# Fitting a minibinder to a bacterial DUF1330 protein

How can a binder grip a surface rich in charged and polar side chains? This site on a bacterial DUF1330 domain-containing protein mixes arginines, acids and small polar residues with scattered nonpolar ones, across helices, strands and a loop. A binder must cover the exposed carbon while leaving the charges with suitable partners or access to water.

Target sequence: MAEDNERGYIYVEIEVTDPDNYRAHYMSRSTPAVQKYGGRFLVRGGEYTAASGDPGSNRIVILEFDSYDQALAFYQSPEYQEAMTHRNKYSVCHRYTIHRGSA

Starting minibinder, 92 residues: HSEEERRRRQQRIDELQRLIRLLLELLEQLAEIKRQEGRKGKDSRELDDAIDFTIAMLDAAMDELAEAGGPEIVERYRKRASKAMDKAFPNQ

Folding the sequences together gives this model.
């Protein structure tokens, strides 16, 4: 009710292969990039329950942005693209999807 | 002129290292608070925001230090920050 425009969401499923360097080189860069582009962590690698299907064990991140276009701008940003080069060294990204939210 | 530039660069390196050490102490303190509150089942958006702000300031300062003093000078600080972040966000 308070928000009429469609928000943007990013869903990420990541297998961290080198936790120390993932934190030191990827998370240290991606966290400021999320902040700069107005993103908000809704799920940040926290515990989850396998309610149905294959539970998996990968890190799940869900981000919220004020719009789909802002989520795309974050992904395409120089800041995130640099961070992503480190993500690729220290993890396997199994899924990275950017979604239009429901009104 | 060249000597003055070298002196200014070293002063900047020293200042950045002092700033980074203070931010790391803050990050470590915030991470410990978050760990203790998490064990009690408490979660605080304000604390997470403070941690994330501190990470952002560290990233900017370490980038500037790497430019002034080379990439190797920052690695021990990045590792120290990683340890604090692991304490704050243990599920990664």
């Amino acid at each position: 009710m308070a928000e009429d425009n469609e928000r943007g969401y990013i869903y990420v499923e990541i297998e961290v292969t080198d936790p120390d360097n993932y934190r030191a080189h990827y998370m240290s860069r991606s966290t400021p990039a999320v902040q700069k582009y107005g993103g908000r962590f809704l799920v940040r690698g926290g515990e989850y329950t396998a309610a149905s299907g294959d539970p998996g064990s990968n890190r799940i991140v869900i981000l919220e942005f004020d719009s789909y276009d802002q989520a795309l701008a974050f992904y395409q940003s120089p800041e995130y693209q640099e961070a992503m080069t480190h993500r690729n060294k220290y993890s396997v990204c199994h899924r990275y999807t950017i979604h239009r939210g429901s009104a | 002129h060249s000597e003055e530039e070298r002196r200014r660069r070293q002063q900047r390196i020293d200042e950045l290292q002092r700033l980074i050490r203070l931010l790391l102490e803050l990050l470590e303190q915030l991470a410990e608070i978050k760990r203790q509150e998490g064990r009690k089942g408490k979660d605080s958006r304000e604390l997470d925001d403070a941690i994330d702000f501190t990470i952002a300031m560290l990233d900017a300062a370490m980038d500037e230090l790497a430019e002034a003093g080379g990439p190797e000078i920052v690695e021990r600080y990045r590792k120290r920050a990683s340890k604090a972040m692991d304490k704050a966000f243990p599920n990664q």

Every structure and every effect on binding here is a computer prediction, not a measurement.

The binder meets the target with its second and third helices and its tail loop. Each round alters the reference, meaning the best design so far, and its changes carry forward only if the variant becomes the new reference. Residues belong to the binder unless marked as the target's.

## Round 1

Problem: What does Thr54Val/Phe89Trp do to the starting design?

Solution: Predicted binding is stronger, and the variant becomes the reference. In the tail, Trp89 lies against target Arg44 as phenylalanine did, offering a broader ring. Position 54 in helix 2 has no lasting target contact before or after, but neighboring Ile55 gains contact with target Pro32. Either change could be responsible.

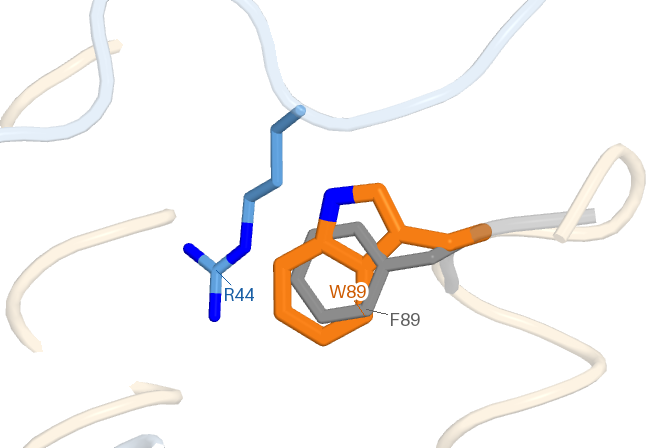
Phe89Trp, with the old side chain gray, the new one orange and target Arg44 blue. Each close-up shows one of several predicted models, with close polar atoms joined by dashes; some don't hold up in repeat predictions, and the text doesn't count them.

## Round 2

Problem: How does Asp59Trp/Trp89Gln compare with the reference?

Solution: It is a far poorer predicted binder, with no reliable placement on the target. Asp59 in helix 2 rested against target Arg29 and Pro32, where tryptophan may be too bulky. Glutamine also removes the ring that covered target Arg44.

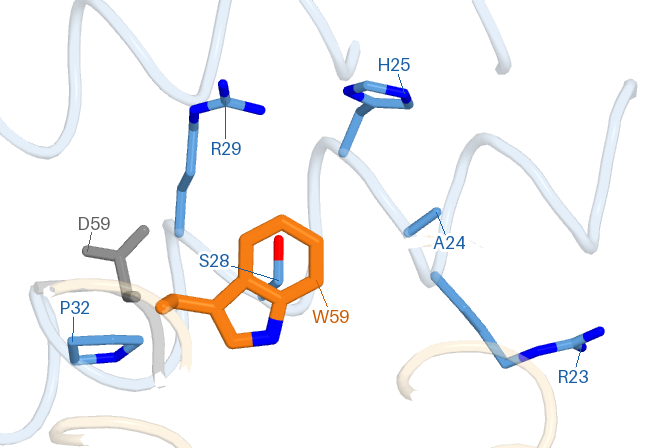
Asp59Trp overlaid on the earlier pose, near target Ser28, Arg29 and Pro32.

## Round 3

Problem: What follows from Ala56Glu/Lys79Asn/Asn91Phe?

Solution: The set is computed to be highly unfavorable, and the binding geometry becomes uncertain. Ala56 touched target Pro32, Lys79 hydrogen-bonded to target Asn21, and Asn91 grazed target Gly46 and Glu47. Placing a charge against proline's nonpolar ring may be costly, but the changes cannot be separated.

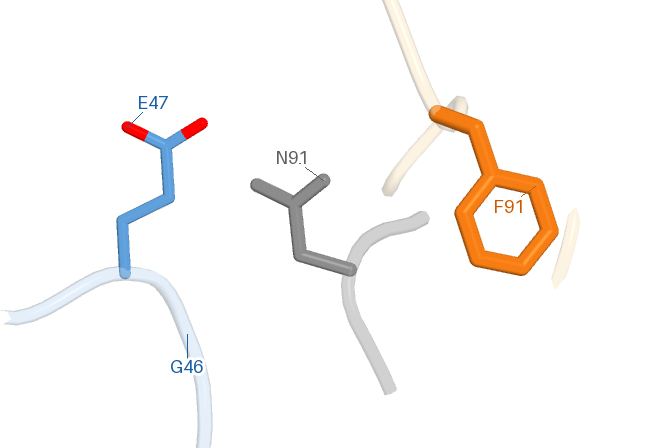
Asn91Phe overlaid on the earlier pose, beside target Gly46 and Glu47.

## Round 4

Problem: How does Phe53Ala/Met85Ile fare?

Solution: It underperforms badly in silico and finds no convincing fit. Phe53 in helix 2 only brushed target Gln35, while Met85 in helix 3 lay against target Arg23. Losing the ring could matter, as could replacing a flexible chain with a branched one.

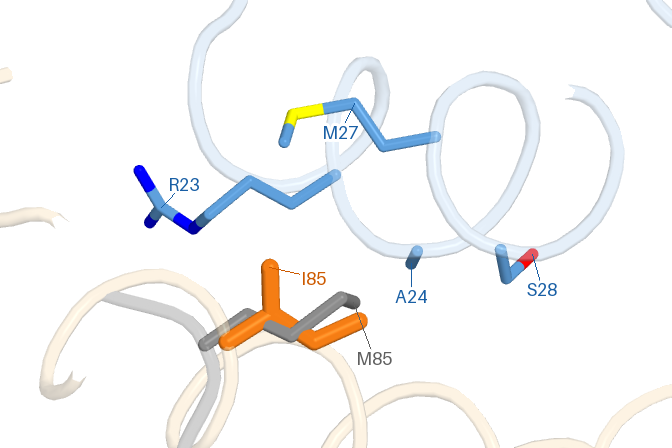
Met85Ile overlaid on the earlier pose, near target Arg23, Met27 and Ser28.

## Round 5

Problem: What about Met85Leu alone?

Solution: It is predicted to be severely damaging, leaving the binder's position unresolved. Leucine is as nonpolar as methionine, so the fit beside target Arg23 probably depends on shape or reach as well.

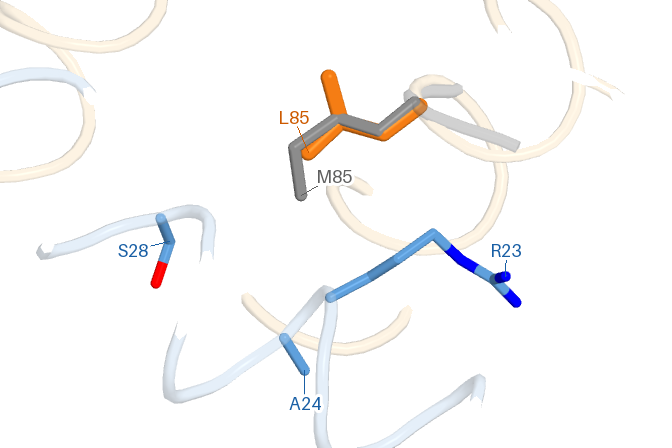
Met85Leu overlaid on the earlier pose, near target Arg23, Ala24 and Ser28.

## Round 6

Problem: What is the effect of Phe53Val/Ser82Ala/Trp89Phe?

Solution: Predicted binding is much weaker. In helix 3, Ala82 still meets target Arg23 and Ala24 but loses serine's hydrogen bonds to target Arg23 and the backbone of target Asp20. Met85 shifts from target Arg23 to target Ser28, while Val53 and Phe89 keep their predecessors' partners. The missing hydroxyl may contribute, as may the return to a smaller ring at 89.

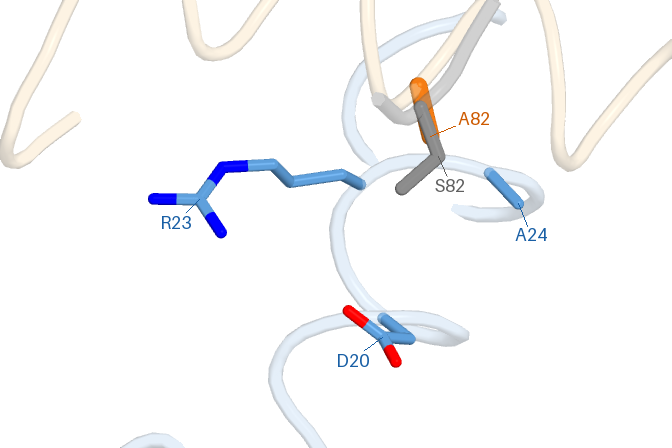
Ser82Ala beside target Asp20, Arg23 and Ala24.

## Round 7

Problem: How does the design respond to Arg78Pro in helix 3?

Solution: The change is computed to be very unfavorable, and no dependable complex emerges. Arg78 lay along target Ala24 and His25 and hydrogen-bonded to target Ser28, despite the like charge of nearby target Arg29. Proline lacks that reach and probably distorts the helix.

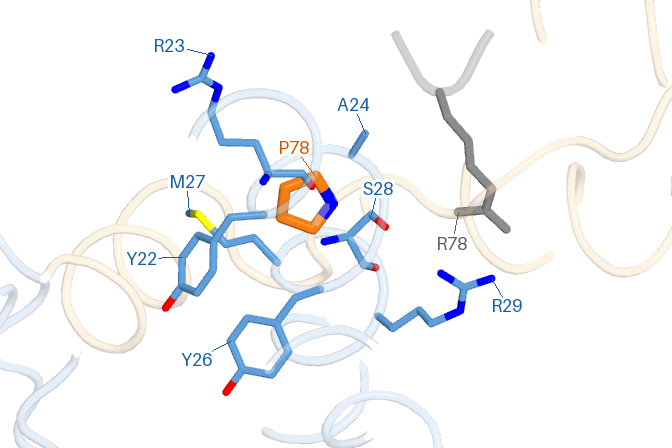
Arg78Pro overlaid on the earlier pose, near target Ala24, Ser28 and Arg29.

## Round 8

Problem: What happens with Glu75Lys/Arg78Tyr/Ser82Asp, all in helix 3?

Solution: The variant is a much poorer predicted binder, with no settled orientation. The changes reverse the charge that hydrogen-bonded to target His25, replace the arginine that reached target Ser28, and put an acid near target Asp20. Any of these could disrupt the polar contacts.

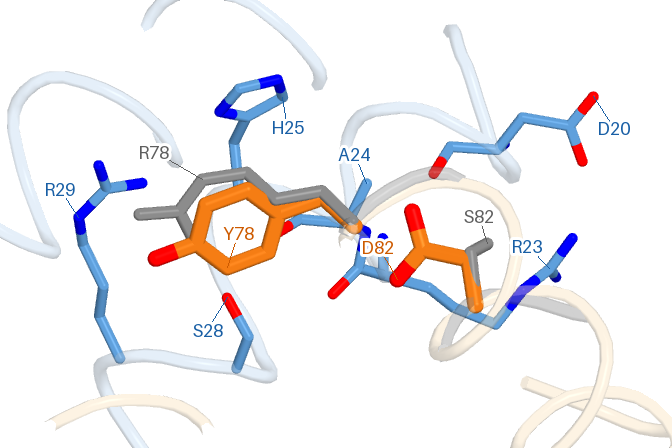
Arg78Tyr/Ser82Asp overlaid on the earlier pose, near target Asp20, His25 and Ser28.

## Round 9

Problem: Where does Phe53Leu/Ser82Ile stand against the reference?

Solution: It greatly underperforms in silico, and its placement is doubtful. Isoleucine puts branched carbon where serine hydrogen-bonded to target Asp20 and Arg23, a plausible mismatch. Losing the Phe53 ring near target Gln35 may also count.

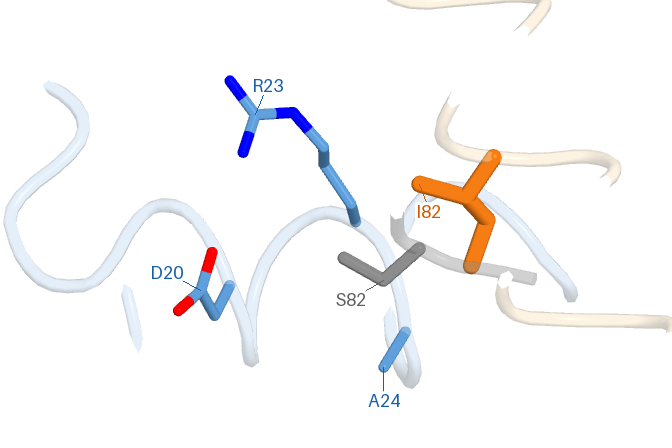
Ser82Ile with target Asp20, Arg23 and Ala24.

## Round 10

Problem: What does Ile55Trp/Gln92Glu do?

Solution: The pair is predicted to be heavily damaging, with no clear binding mode. Ile55 in helix 2 nestled against target Ser28, Thr31 and Pro32, where tryptophan may not fit. Terminal Gln92 hydrogen-bonded to target Arg59. Glutamate could in principle pair with that arginine, but its own effect is unknown.

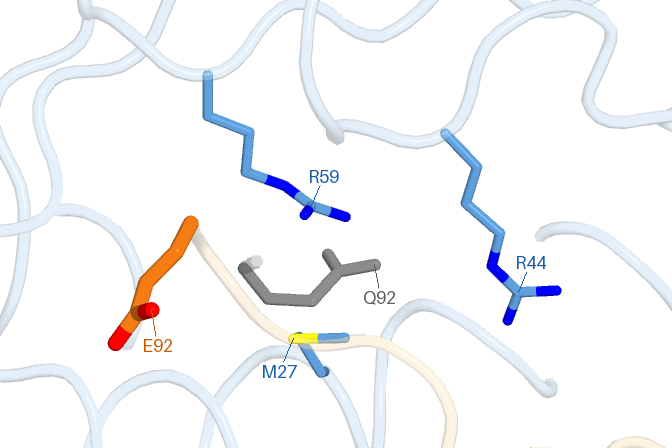
Gln92Glu overlaid on the earlier pose, near target Met27, Arg44 and Arg59.

## Round 11

Problem: How does replacing two acids, Asp59Gly/Asp86Ile, turn out?

Solution: Predicted binding is far weaker, and the arrangement is uncertain. Glycine removes the side chain that met target Arg29 and Pro32 and may loosen helix 2. In helix 3, isoleucine cannot reproduce the salt bridge from Asp86 to target Arg23.

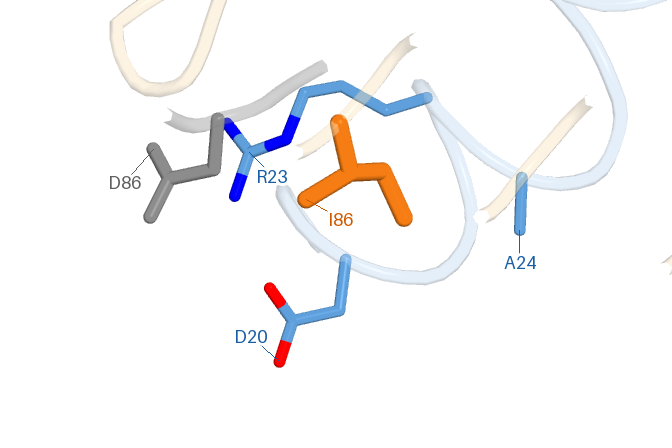
Asp86Ile near target Asp20, Arg23 and Ala24.

## Round 12

Problem: What comes of Met85Asp, an acid beside target Arg23?

Solution: It is computed to be strongly unfavorable, without a trustworthy fit. An arginine offers a carbon chain as well as a charge, and short, polar aspartate probably cannot replace methionine's packing against it.

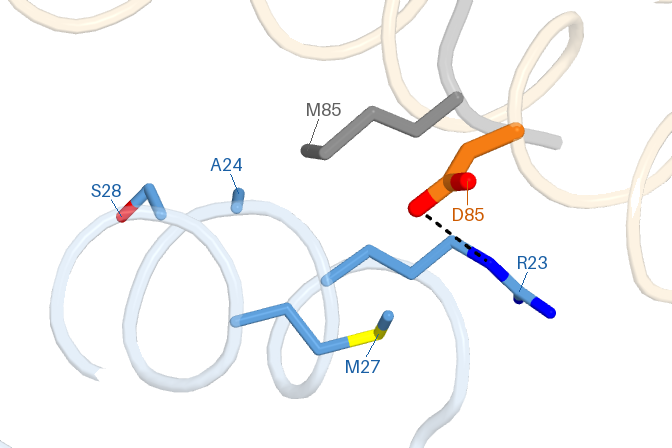
Met85Asp near target Arg23, Met27 and Ser28.

## Round 13

Problem: How does Gly69Ala/Ser82Gly fare?

Solution: It underperforms in silico. Gly82 loses serine's hydrogen bonds and only skims target Arg23 and Ala24, while Met85 moves from target Arg23 to target Met27. Position 69 in helix 2 makes no persistent target contact either way. The lost bonds are a plausible cause, though an indirect effect of Ala69 remains possible.

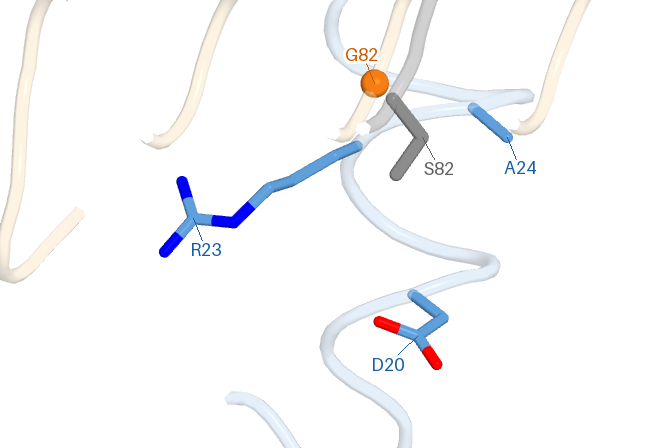
Ser82Gly beside target Asp20, Arg23 and Ala24.

## Round 14

Problem: What does one extra methylene, Asp86Glu, do?

Solution: It is predicted to be highly advantageous, and Glu86 joins the reference. Both acids lie against target Arg23 and form a salt bridge with it, so the contacts do not explain the gain. The longer chain may reach its partner with less strain.

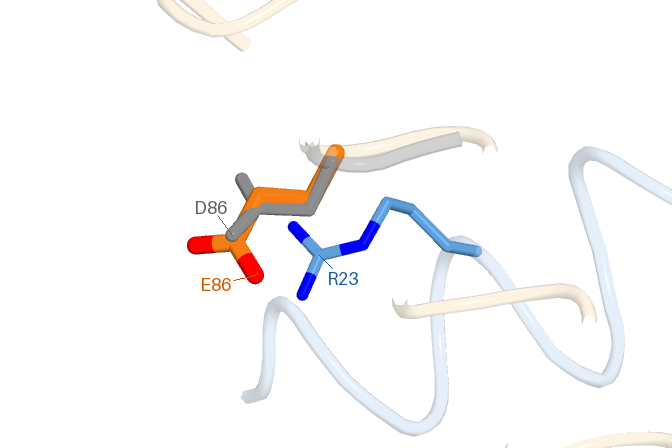
Asp86Glu beside target Arg23.

## Round 15

Problem: What follows from Asp49Glu/Asp52Gly/Lys79Glu?

Solution: This is a far poorer predicted binder that cannot be placed reliably. In helix 2, Asp49 only grazed target Gln35, but Asp52 touched target Thr31 and formed a salt bridge with target Arg44, both beyond glycine's reach. Lys79 paired with target Asp20 and hydrogen-bonded to target Asn21, so reversing its charge may add repulsion.

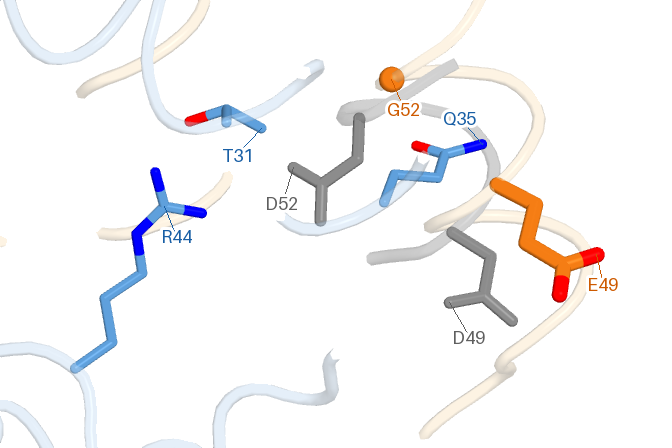
Asp49Glu/Asp52Gly with target Thr31, Gln35 and Arg44.

## Round 16

Problem: How does Met85Trp/Trp89Tyr/Gln92Leu compare?

Solution: Predicted binding is weaker. Trp85 keeps contact with target Arg23 and adds target Met27 and Ser28. Where Gln92 made only glancing contacts, Leu92 meets target Val16, Pro19 and Met27, and its backbone hydrogen-bonds to that of target Gly46. However, Tyr89 lets go of target Arg44, Ile55 leaves target Pro32, and Ser82 stops packing against target Arg23. These losses may outweigh the gains.

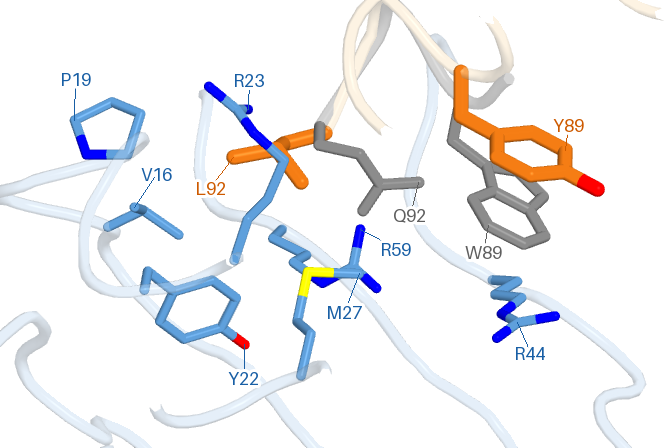
Trp89Tyr/Gln92Leu with target Val16, Pro19, Met27 and Arg44.

## Round 17

Problem: What does lengthening another acid, Asp52Glu, do?

Solution: It is computed to be very unfavorable. Glu52 retains both the contact with target Thr31 and the salt bridge to target Arg44, leaving the drop unexplained. Perhaps this spacing suits only the shorter acid.

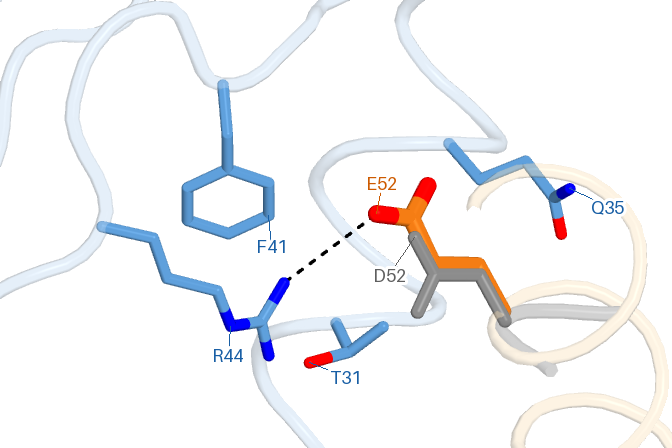
Asp52Glu among target Thr31, Gln35, Phe41 and Arg44.

## Round 18

Problem: What is the effect of Glu86Lys?

Solution: It is predicted to be severely damaging, and the complex becomes ill-defined. Lysine puts a positive charge where glutamate paired with target Arg23, probably turning attraction into repulsion.

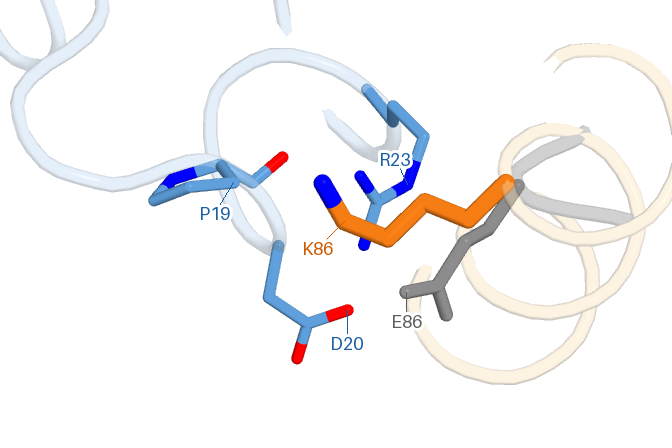
Glu86Lys overlaid on the earlier pose, near target Pro19, Asp20 and Arg23.

## Round 19

Problem: How does Ala56Phe/Ser82Gly/Gln92Ile fare?

Solution: It outperforms the reference in silico and replaces it. Phe56 presents a ring to target Pro32 where alanine offered a methyl. Gln92 only brushed the target, whereas Ile92 settles against target Val16, Tyr22, Arg23 and Arg59, with a backbone hydrogen bond to the last.

Gly82 again gives up serine's hydrogen bonds, and Met85 trades target Arg23 for target Met27. Glu86 loses its salt bridge, while Arg78 gains packing against target Arg29. The added nonpolar contact plausibly outweighs the polar losses, but no single change can take the credit.

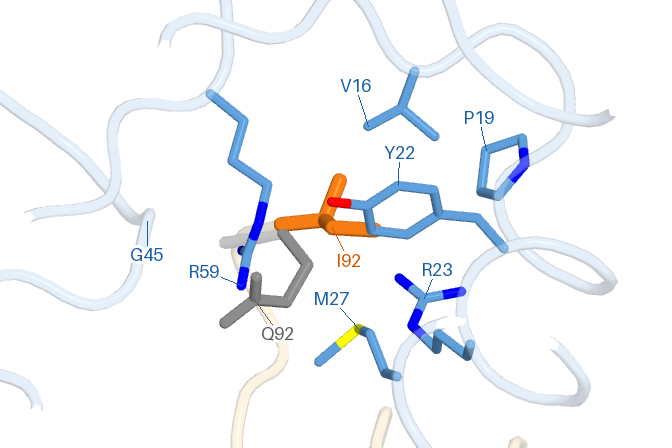
Gln92Ile among target Val16, Tyr22, Arg23 and Arg59.

## The resulting design

The best design comes from round 19 and is a far better predicted binder than the start. It carries Thr54Val/Ala56Phe/Ser82Gly/Asp86Glu/Phe89Trp/Gln92Ile, and its interface is modelled with confidence.

Final sequence: HSEEERRRRQQRIDELQRLIRLLLELLEQLAEIKRQEGRKGKDSRELDDAIDFVIFMLDAAMDELAEAGGPEIVERYRKRAGKAMEKAWPNI

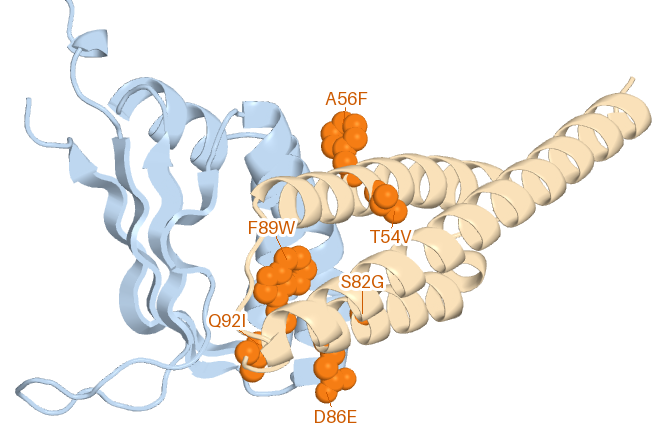
The whole final complex, with the target pale blue, the binder pale orange and side chains that differ from the start as orange spheres.

## What this target wants

On helix 2, the predictions favor a short acid, Asp52, facing target Arg44, and nonpolar Ile55 and Phe56 around target Pro32, which Asp59 also touches. In the tail, they favor a broad ring, Trp89, on target Arg44 and nonpolar Ile92 near target Val16 and Tyr22. Except at 52, these preferences rest on combined changes.

On helix 3, they favor flexible Met85 against target Met27 and Ser28 and the longer acid, Glu86, beside target Arg23, although its salt bridge need not persist. Glu75, Arg78 and Lys79 supply long polar chains that hydrogen-bond to target His25, Ser28 and Asn21, respectively. Position 82 accepts serine, or glycine in the company of Phe56 and Ile92.

The predictions argue against proline at 78, lysine at 86, leucine or aspartate at 85, and glutamate at 52. Length and shape appear to matter alongside charge: the same aspartate-to-glutamate change is computed to be strongly favorable at 86 and strongly unfavorable at 52.